Q: What is the starting design, and how does it sit on its target?

A: The target is an archaeal DUF655 domain-containing protein, possibly just one domain of it: MEKPKVERSEGKEKLEDYAYVLDFMPYGHPDDKRPIHRREPLAQVVGERNFTLLEVSIRKGKQPLVMDRVYIGKGERDVVYKIKRRLRYEDLTPAAKTELPYVIEHIIKQDEKKYVDFFNKADSITTRMHQLELLPGVGKKMMWAIIEERKKRPFESFEDIAQRVKGIQRPEKLIVSRIIYEIKNPQTKYKLFTA

The binder is an 85-residue minibinder: HLSREAAEAEAERRMEPIYRIHAAKYEARRRRSGSGSSSEELEAEHKRELRAAMRQAIRQLFEDNGVEISPQEVQQMIEEFLKRQ

Here is the predicted structure of the unmutated complex.
Amino acid sequence: MEKPKVERSEGKEKLEDYAYVLDFMPYGHPDDKRPIHRREPLAQVVGERNFTLLEVSIRKGKQPLVMDRVYIGKGERDVVYKIKRRLRYEDLTPAAKTELPYVIEHIIKQDEKKYVDFFNKADSITTRMHQLELLPGVGKKMMWAIIEERKKRPFESFEDIAQRVKGIQRPEKLIVSRIIYEIKNPQTKYKLFTA
Amino acid sequence: HLSREAAEAEAERRMEPIYRIHAAKYEARRRRSGSGSSSEELEAEHKRELRAAMRQAIRQLFEDNGVEISPQEVQQMIEEFLKRQ
Repeated sequence: MEKPKVERSEGKEKLEDYAYVLDFMPYGHPDDKRPIHRREPLAQVVGERNFTLLEVSIRKGKQPLVMDRVYIGKGERDVVYKIKRRLRYEDLTPAAKTELPYVIEHIIKQDEKKYVDFFNKADSITTRMHQLELLPGVGKKMMWAIIEERKKRPFESFEDIAQRVKGIQRPEKLIVSRIIYEIKNPQTKYKLFTA
Repeated sequence: HLSREAAEAEAERRMEPIYRIHAAKYEARRRRSGSGSSSEELEAEHKRELRAAMRQAIRQLFEDNGVEISPQEVQQMIEEFLKRQ
């Protein structure tokens, strides 16, 4: 007789192969009352594919910096030892919360084509709601402006969007804000960028 | 708006008082440390807080002047400054 399925945070982390460091805690959590030699180094990280927040342990002798990209997939890991658990936004340290928007922006810029493709391919969700309208500050008027411009020719970059769509100066910032909104509100009905 | 080179020079000038304030806080914490904190923990926390403050100051400076800077460049500036101290 097989045991019941156990859904562990590590199973969900198989969708993330790489993550970026938000905070490194060489002596683990400050709340940990154990002697220092019993505490493992920890990091809080954000996955680059689905923006999953994770707590990971760090191999002895490694000291990742904030913004370092670390492997967290199923293969051999050189920096991360174990994936400990999935984090909610409120589980982040104050330092990690401060870094999160900058790290997400960096991730976005490293994969600009993917997020420009969102602007080119975004579609209706219902007869009254469009995926573009989930971006902060994008209402019906701006949604139609985006759609009209992409019909002329597809957007080629964030800069191209900013030049062609009046009212959008930094489209990457809209993406960052929406991702953070989804991280902070995991119960939201529609998710664009998080799992 | 400052040029890239002028923004870098200004970042160096802004890191100096941040360094001094945090060094003073660290020394005060060391003198007042009790059985709840070790010297290694206090030093690690100091380094963490100092670097976070410097990152925030540099990012704000460059954003205020419309100058792009990568996270790696910010970190390099901080580590080069700290190496000279």

Every structure and binding effect described here is computed, not measured. Along the binder's second helix, Glu41 and Ala44 lie against the target's Tyr27, Arg48 pairs with the target's Asp23, and Arg55 and Arg59 pair with its Glu99. Further on, the binder's loop residue Glu68 reaches the target's Lys109, and Pro71, in the third helix, rests on the target's Met67 and His106.

Q: The binder's Glu41 touches the target's Tyr27 and forms a salt bridge with its Arg39. What does isoleucine in place of Glu41 do?

A: It outperforms the starting design in silico and becomes the template, the design that further mutations build on. Ile41 gives up the salt bridge but lies against the target's Tyr27 and Ile36, and the binder's Glu40 also reaches Ile36. Nonpolar packing seems worth more here than the charge pair.

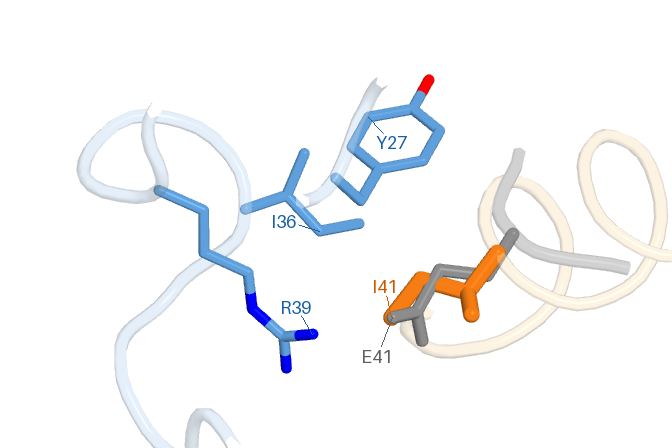
Isoleucine in place of Glu41 near the target's Tyr27, Ile36 and Arg39, with the old side chain gray, the new one orange and target residues blue. Dashes in these pictures mark polar contacts in a single prediction; only those that persist from model to model count as bonds in the text.

Q: What about tyrosines in place of Arg48 and Glu63, which form salt bridges with the target's Asp23 and Lys173, respectively?

A: This design falls far behind in the prediction, and the template stays. No reliable binding pose emerges. Tyrosine cannot replace either charge, though the two losses cannot be weighed separately.

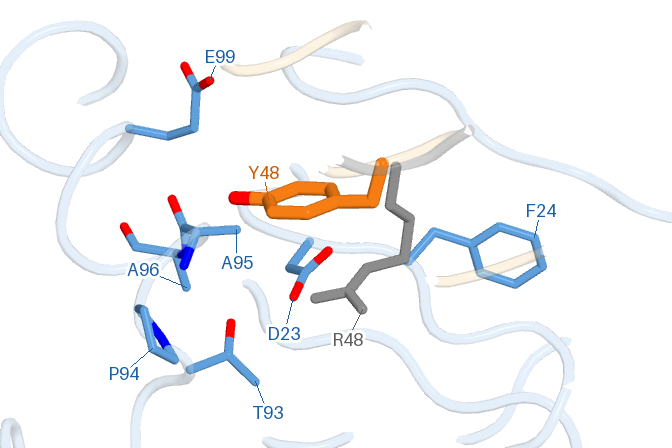
Tyrosine in place of Arg48, overlaid on the template's pose near the target's Asp23, Phe24 and Ala95.

Q: The binder's Arg59 pairs with the target's Glu99 and leans on its Tyr102. How does leucine in place of Arg59 fare?

A: It comes out about level in silico and is not adopted. Leu59 keeps the Tyr102 contact without the salt bridge. The binder newly touches the target's Met25, Ala95 and Thr98, while its Pro71 leaves the target's His106. These shifts may roughly cancel.

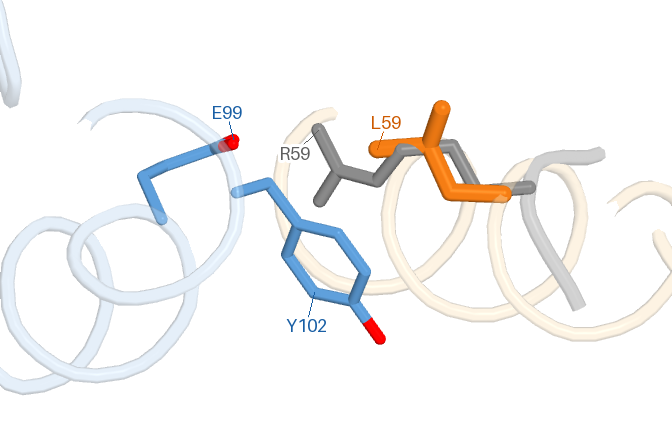
Leucine in place of Arg59 beside the target's Glu99 and Tyr102.

Q: Neither Met15 nor Glu27, in the binder's first helix, has lasting contact with the target. What happens with leucine in place of Met15 and arginine in place of Glu27?

A: The pair comes out ahead in the prediction, and both join the template. Neither new residue engages the target, so contacts do not explain the gain. An effect on the binder's own fold is possible.

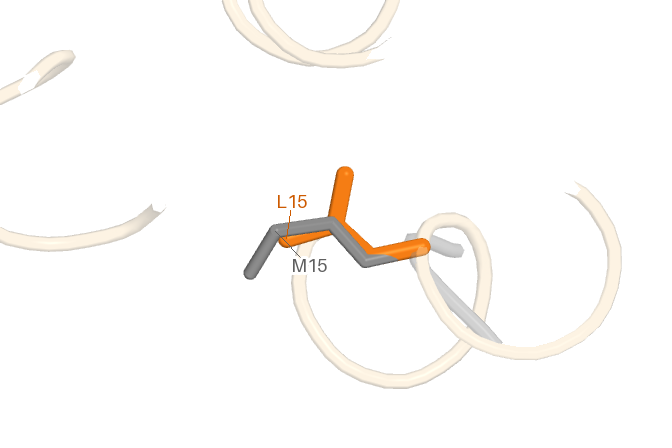
Leucine in place of Met15, with no target residue close enough to show.

Q: And arginine in place of Glu68, which pairs with the target's Lys109, plus threonine in place of Pro71, which rests on its Met67 and His106?

A: The design underperforms badly in silico, with no dependable pose, and is dropped. Arginine brings positive charge toward a lysine, and threonine lacks proline's rigid ring. Either could be responsible.

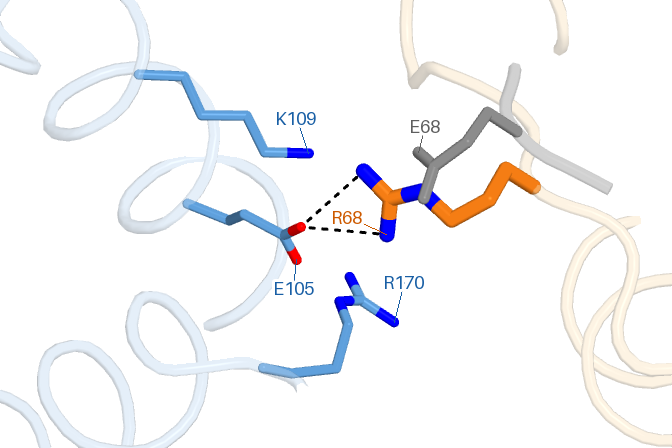
Arginine in place of Glu68 near the target's Glu105, Lys109 and Arg170.

Q: The binder's Met54 makes no regular target contact, while its Gln75 touches the target's Leu65. What comes of glycine in place of Met54 and valine in place of Gln75?

A: Together they put the design far ahead in the prediction, making it the template. Gly54 stays clear of the target, and Val75 sits on Leu65. The binder's Glu79 now touches Leu65 too, and its Gln72 hydrogen-bonds to the target's His106. Valine may suit the nonpolar leucine and help seat the third helix, but neither mutation is tested alone.

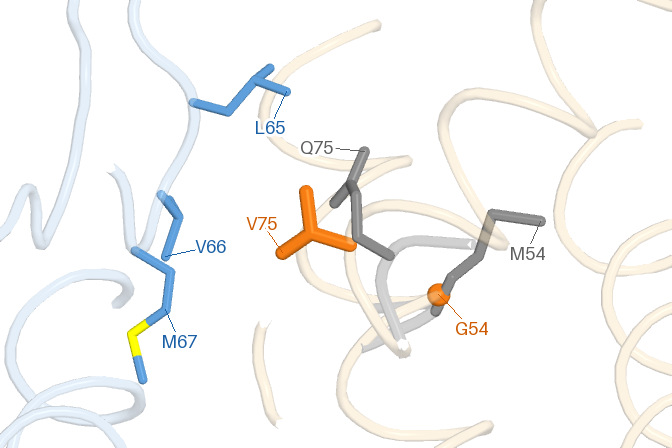
Valine in place of Gln75 and glycine in place of Met54, with the target's Leu65, Val66 and Met67.

Q: What about valine in place of Ile58, a second-helix residue with no persistent target contact?

A: The prediction is essentially unchanged, so the template keeps isoleucine. Val58 also stays off the target, and losing one carbon there appears to matter little.

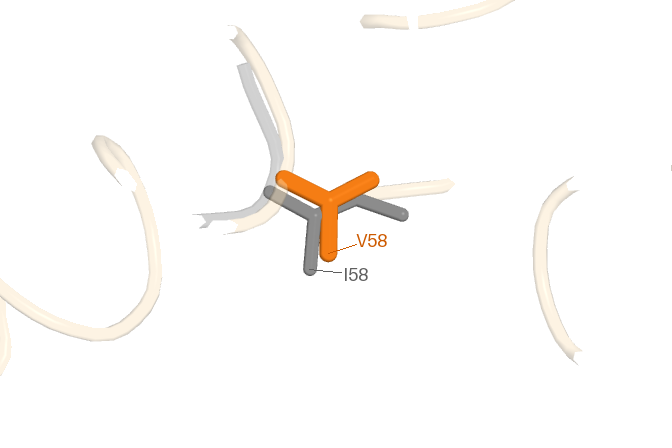
Valine in place of Ile58, with no target residue near enough to draw.

Q: How does the binder fare with proline in place of Ser37, which has no regular target contact, and leucine in place of Arg48, the partner of the target's Asp23?

A: It underperforms the template by a wide margin in silico and is set aside. Pro37 only grazes the target's Ile36, and Leu48 lies against the target's Pro26 with no bridge to Asp23. That lost pairing is a plausible cause, though proline may also disturb the helix.

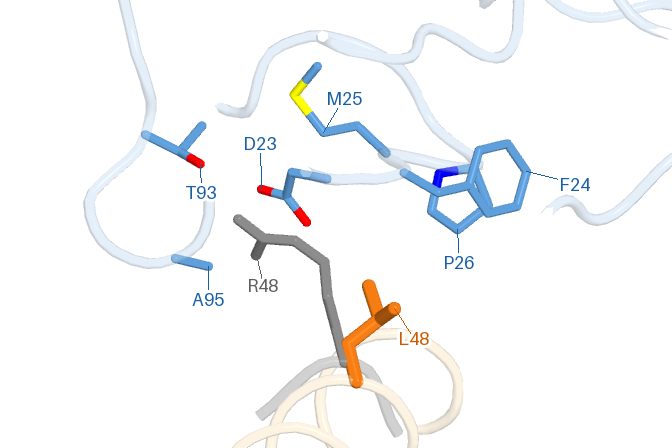
Leucine in place of Arg48 near the target's Asp23, Met25 and Pro26.

Q: What if tyrosine in place of Arg48 comes with asparagine in place of Gln72? The old residues bond with the target's Asp23 and His106, respectively.

A: The design lands far behind in the prediction, without a trustworthy pose, and the template holds. Asparagine may be too short for the hydrogen bond. Every design lacking Arg48 so far does poorly, which suggests its salt bridge matters, although each carries another mutation.

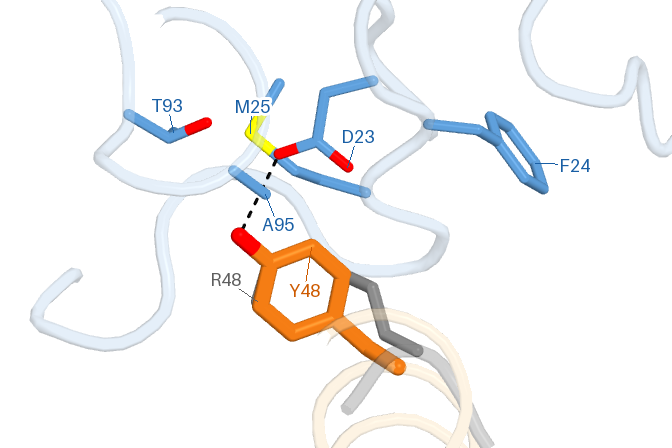
Tyrosine in place of Arg48 near the target's Asp23, Phe24 and Met25.

Q: The binder's Glu40 touches the target's Tyr27 and Ile36. What follows from alanine in place of Glu40, with leucine in place of Gln72, the hydrogen-bond partner of the target's His106?

A: This design outperforms the template in silico and replaces it. Ala40 keeps the Tyr27 contact, and Leu72 nestles against the target's Met67 and His106. The binder's Arg51 gains the target's Leu65 as its Val75 leaves it, Pro71 trades the target's His106 for Tyr102, and Glu68 pairs with the target's Arg170. Nonpolar packing at binder position 72 may more than repay the hydrogen bond, though Ala40 could contribute.

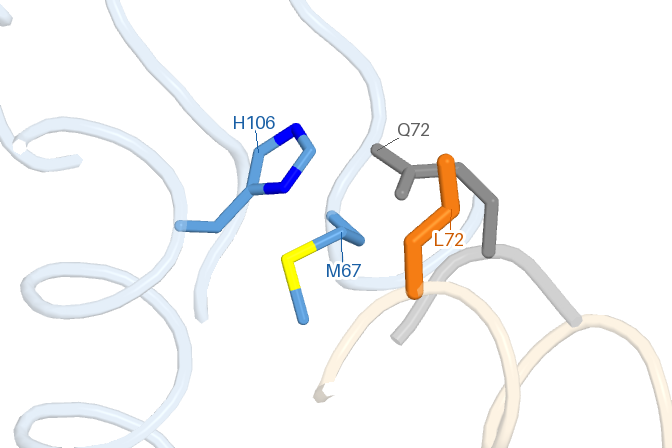
Leucine in place of Gln72 beside the target's Met67 and His106.

Q: What about methionine in place of Arg59, which contacts the target's Glu99 and Tyr102, and glycine in place of Glu79, which touches its Leu65?

A: The prediction puts this design far behind, with no convincing pose, so neither is kept. Since leucine is tolerated at binder position 59 in an earlier template, suspicion leans toward Gly79, which removes a contacting side chain and could loosen the helix.

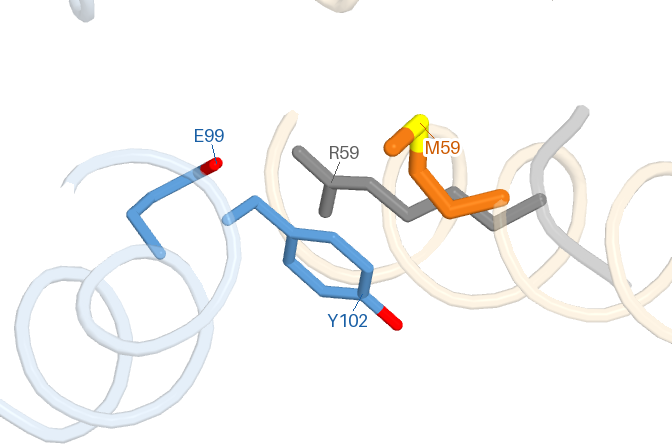
Methionine in place of Arg59 near the target's Glu99 and Tyr102.

Q: The binder's Pro71 now lies against the target's Met67, Tyr102 and Glu105. How does leucine in place of Pro71 do, alongside isoleucine in place of Arg59, the partner of the target's Glu99?

A: It underperforms heavily in silico, leaving the template unchanged. Ile59 touches the target's Tyr102 without a salt bridge, and Leu71 keeps Met67 and Tyr102 but not Glu105. The binder's Leu72 loses the target's His106, its Val75 slides from Met67 to Leu65, and its Glu63 hydrogen-bonds to Tyr102. The bulkier Leu71 may displace the third helix, though Ile59 could share the blame.

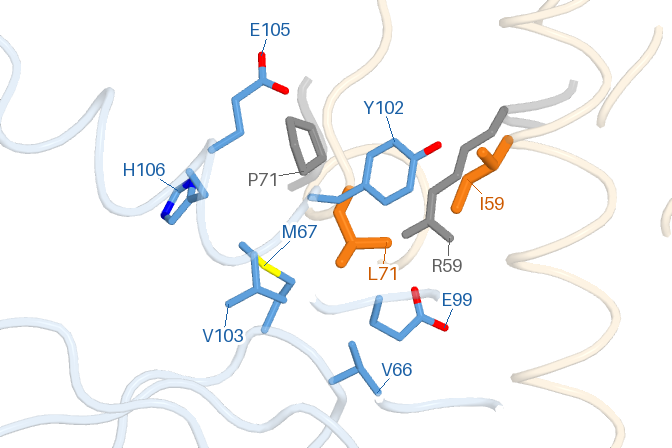
Leucine in place of Pro71 and isoleucine in place of Arg59, near the target's Met67, Glu99, Tyr102 and His106.

Q: And alanine in place of Leu72, which contacts the target's Met67 and His106, with leucine in place of Glu79, which contacts its Leu65?

A: This pair comes out far behind in the prediction and is discarded. Ala72 no longer holds onto the target, and Leu79 merely brushes Leu65. The binder also loses Ala44's contact with the target's Pro26, Arg51's with Leu65, and Glu68's bridge to Arg170. Alanine is probably too small to fill leucine's space, though Leu79 may add to the loss.

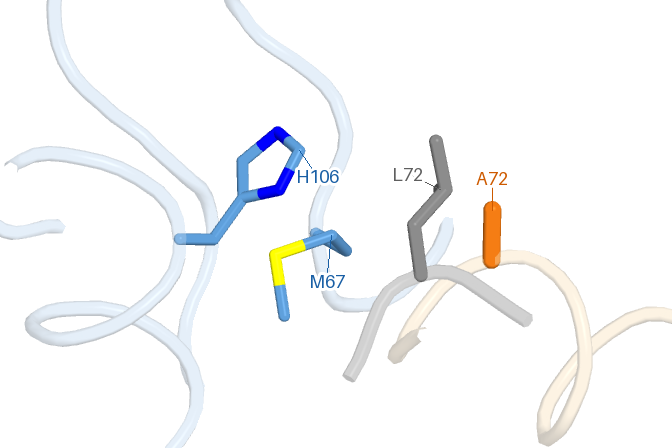
Alanine in place of Leu72 near the target's Met67 and His106.

Q: Neither Pro17, in the binder's first helix, nor Ser70, in its loop, consistently touches the target. What about alanine in place of Pro17 and glutamate in place of Ser70?

A: The design outperforms the template in silico and takes over. Glu70 forms a salt bridge with the target's Lys109, despite the like charge of the target's Glu105 nearby, and the binder's Pro71 regains His106. Ala17 stays off the target. The new bridge, a steadier first helix, or both could account for the gain.

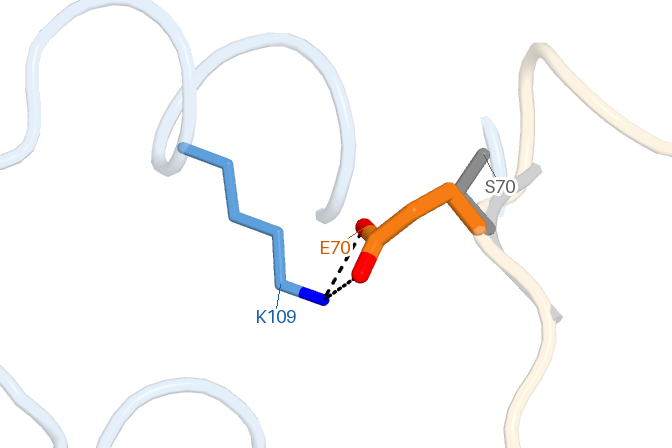
Glutamate in place of Ser70 beside the target's Lys109.

Q: The binder's Ile41 lies on the target's Tyr27 and Ile36, and its Glu70 pairs with the target's Lys109. What happens with tryptophan in place of Ile41 and isoleucine in place of Glu70?

A: The design trails far behind in the prediction, and the template stands. Trp41 keeps the same partners, but Ile70 only skims Lys109, and the binder's Pro71 loses the target's His106. The missing salt bridge is a likely factor, and tryptophan may also be too bulky.

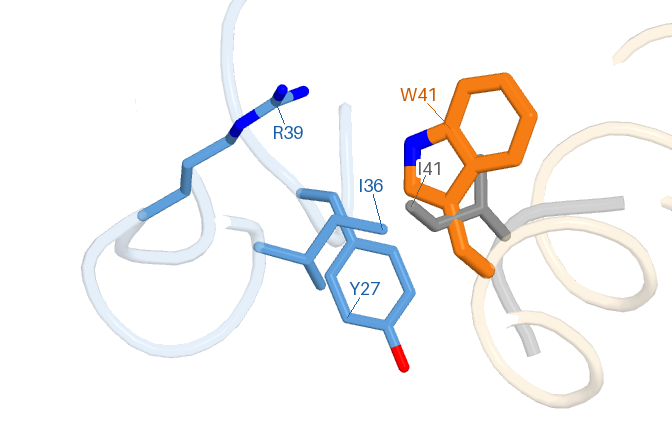
Tryptophan in place of Ile41 near the target's Tyr27, Ile36 and Arg39.

Q: What about tyrosine in place of Ala44, which sits against the target's Pro26 and Tyr27, and lysine in place of Pro71, which meets its Met67, Tyr102, Glu105 and His106?

A: This design underperforms sharply in silico, yields no credible pose, and is not kept. Both mutations put larger side chains into close-fitting sites, so crowding at either is plausible.

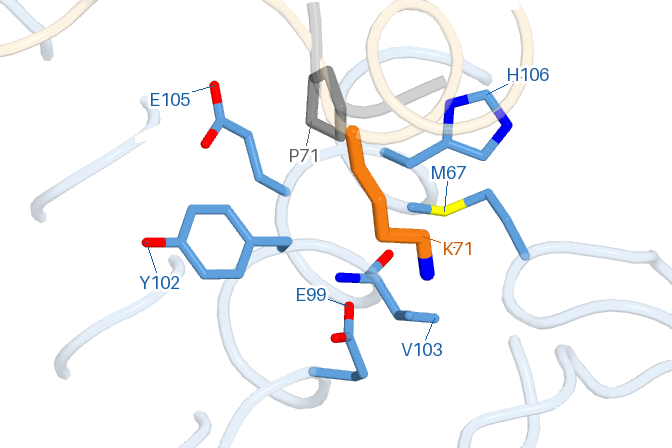
Lysine in place of Pro71, overlaid on the template's pose near the target's Met67, Tyr102, Glu105 and His106.

Q: The binder's Tyr26 and Gln56 have no lasting target contact. How do lysine in place of Tyr26 and glutamate in place of Gln56 fare?

A: They come out behind in the prediction, so the template stays. Neither new residue engages the target, although the binder's Pro71 slips off the target's His106. The contacts offer no clear explanation.

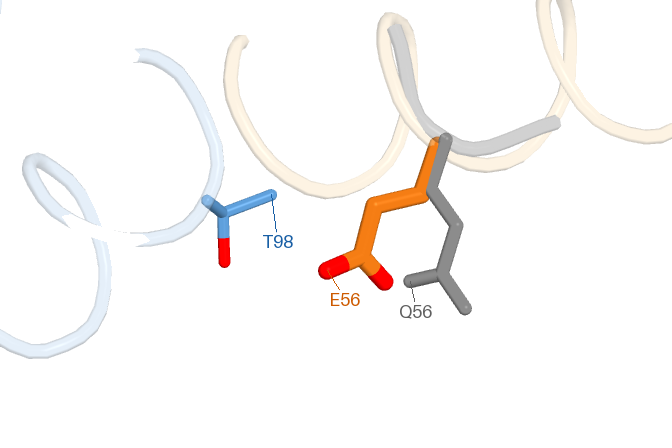
Glutamate in place of Gln56 near the target's Thr98.

Q: Which design is best overall?

A: The current template, which far outperforms the start in silico and has a confidently predicted interface. It carries Leu15, Ala17, Arg27, Ala40, Ile41, Gly54, Glu70, Leu72 and Val75: HLSREAAEAEAERRLEAIYRIHAAKYRARRRRSGSGSSSAILEAEHKRELRAAGRQAIRQLFEDNGVEIEPLEVVQMIEEFLKRQ

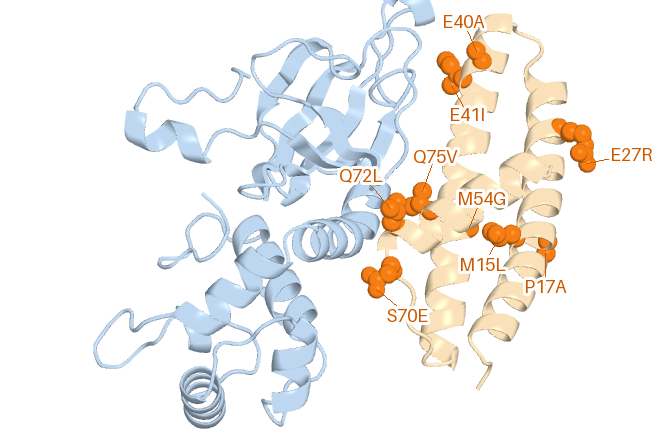
The final complex, with the target pale blue, the binder pale orange and side chains that differ from the start as orange spheres.

Q: What does this target want from a binder?

A: The predictions favor modest nonpolar side chains at both ends of the interface. On the binder's second helix, Ile41 and the small Ala44 cover the target's Pro26, Tyr27 and Ile36. On its third, Pro71, Leu72 and Val75 gather around the target's Met67, Tyr102 and His106, while Glu79 joins the second helix's Arg51 on the target's Leu65.

They also favor matched charges: the binder's Arg48 and Arg55 facing the target's Asp23 and Glu99, and its Glu68 and Glu70 facing the target's Arg170 and Lys109. The binder's Arg59 pairs with Glu99 too, though leucine does about as well in an early template.

The predictions argue against replacing the binder's Arg48, Pro71 or Glu79, shrinking Leu72, removing the loop's negative charges, or putting large aromatics at binder positions 41 and 44. Each warning rests on paired mutations, so the blame on any single position remains an inference.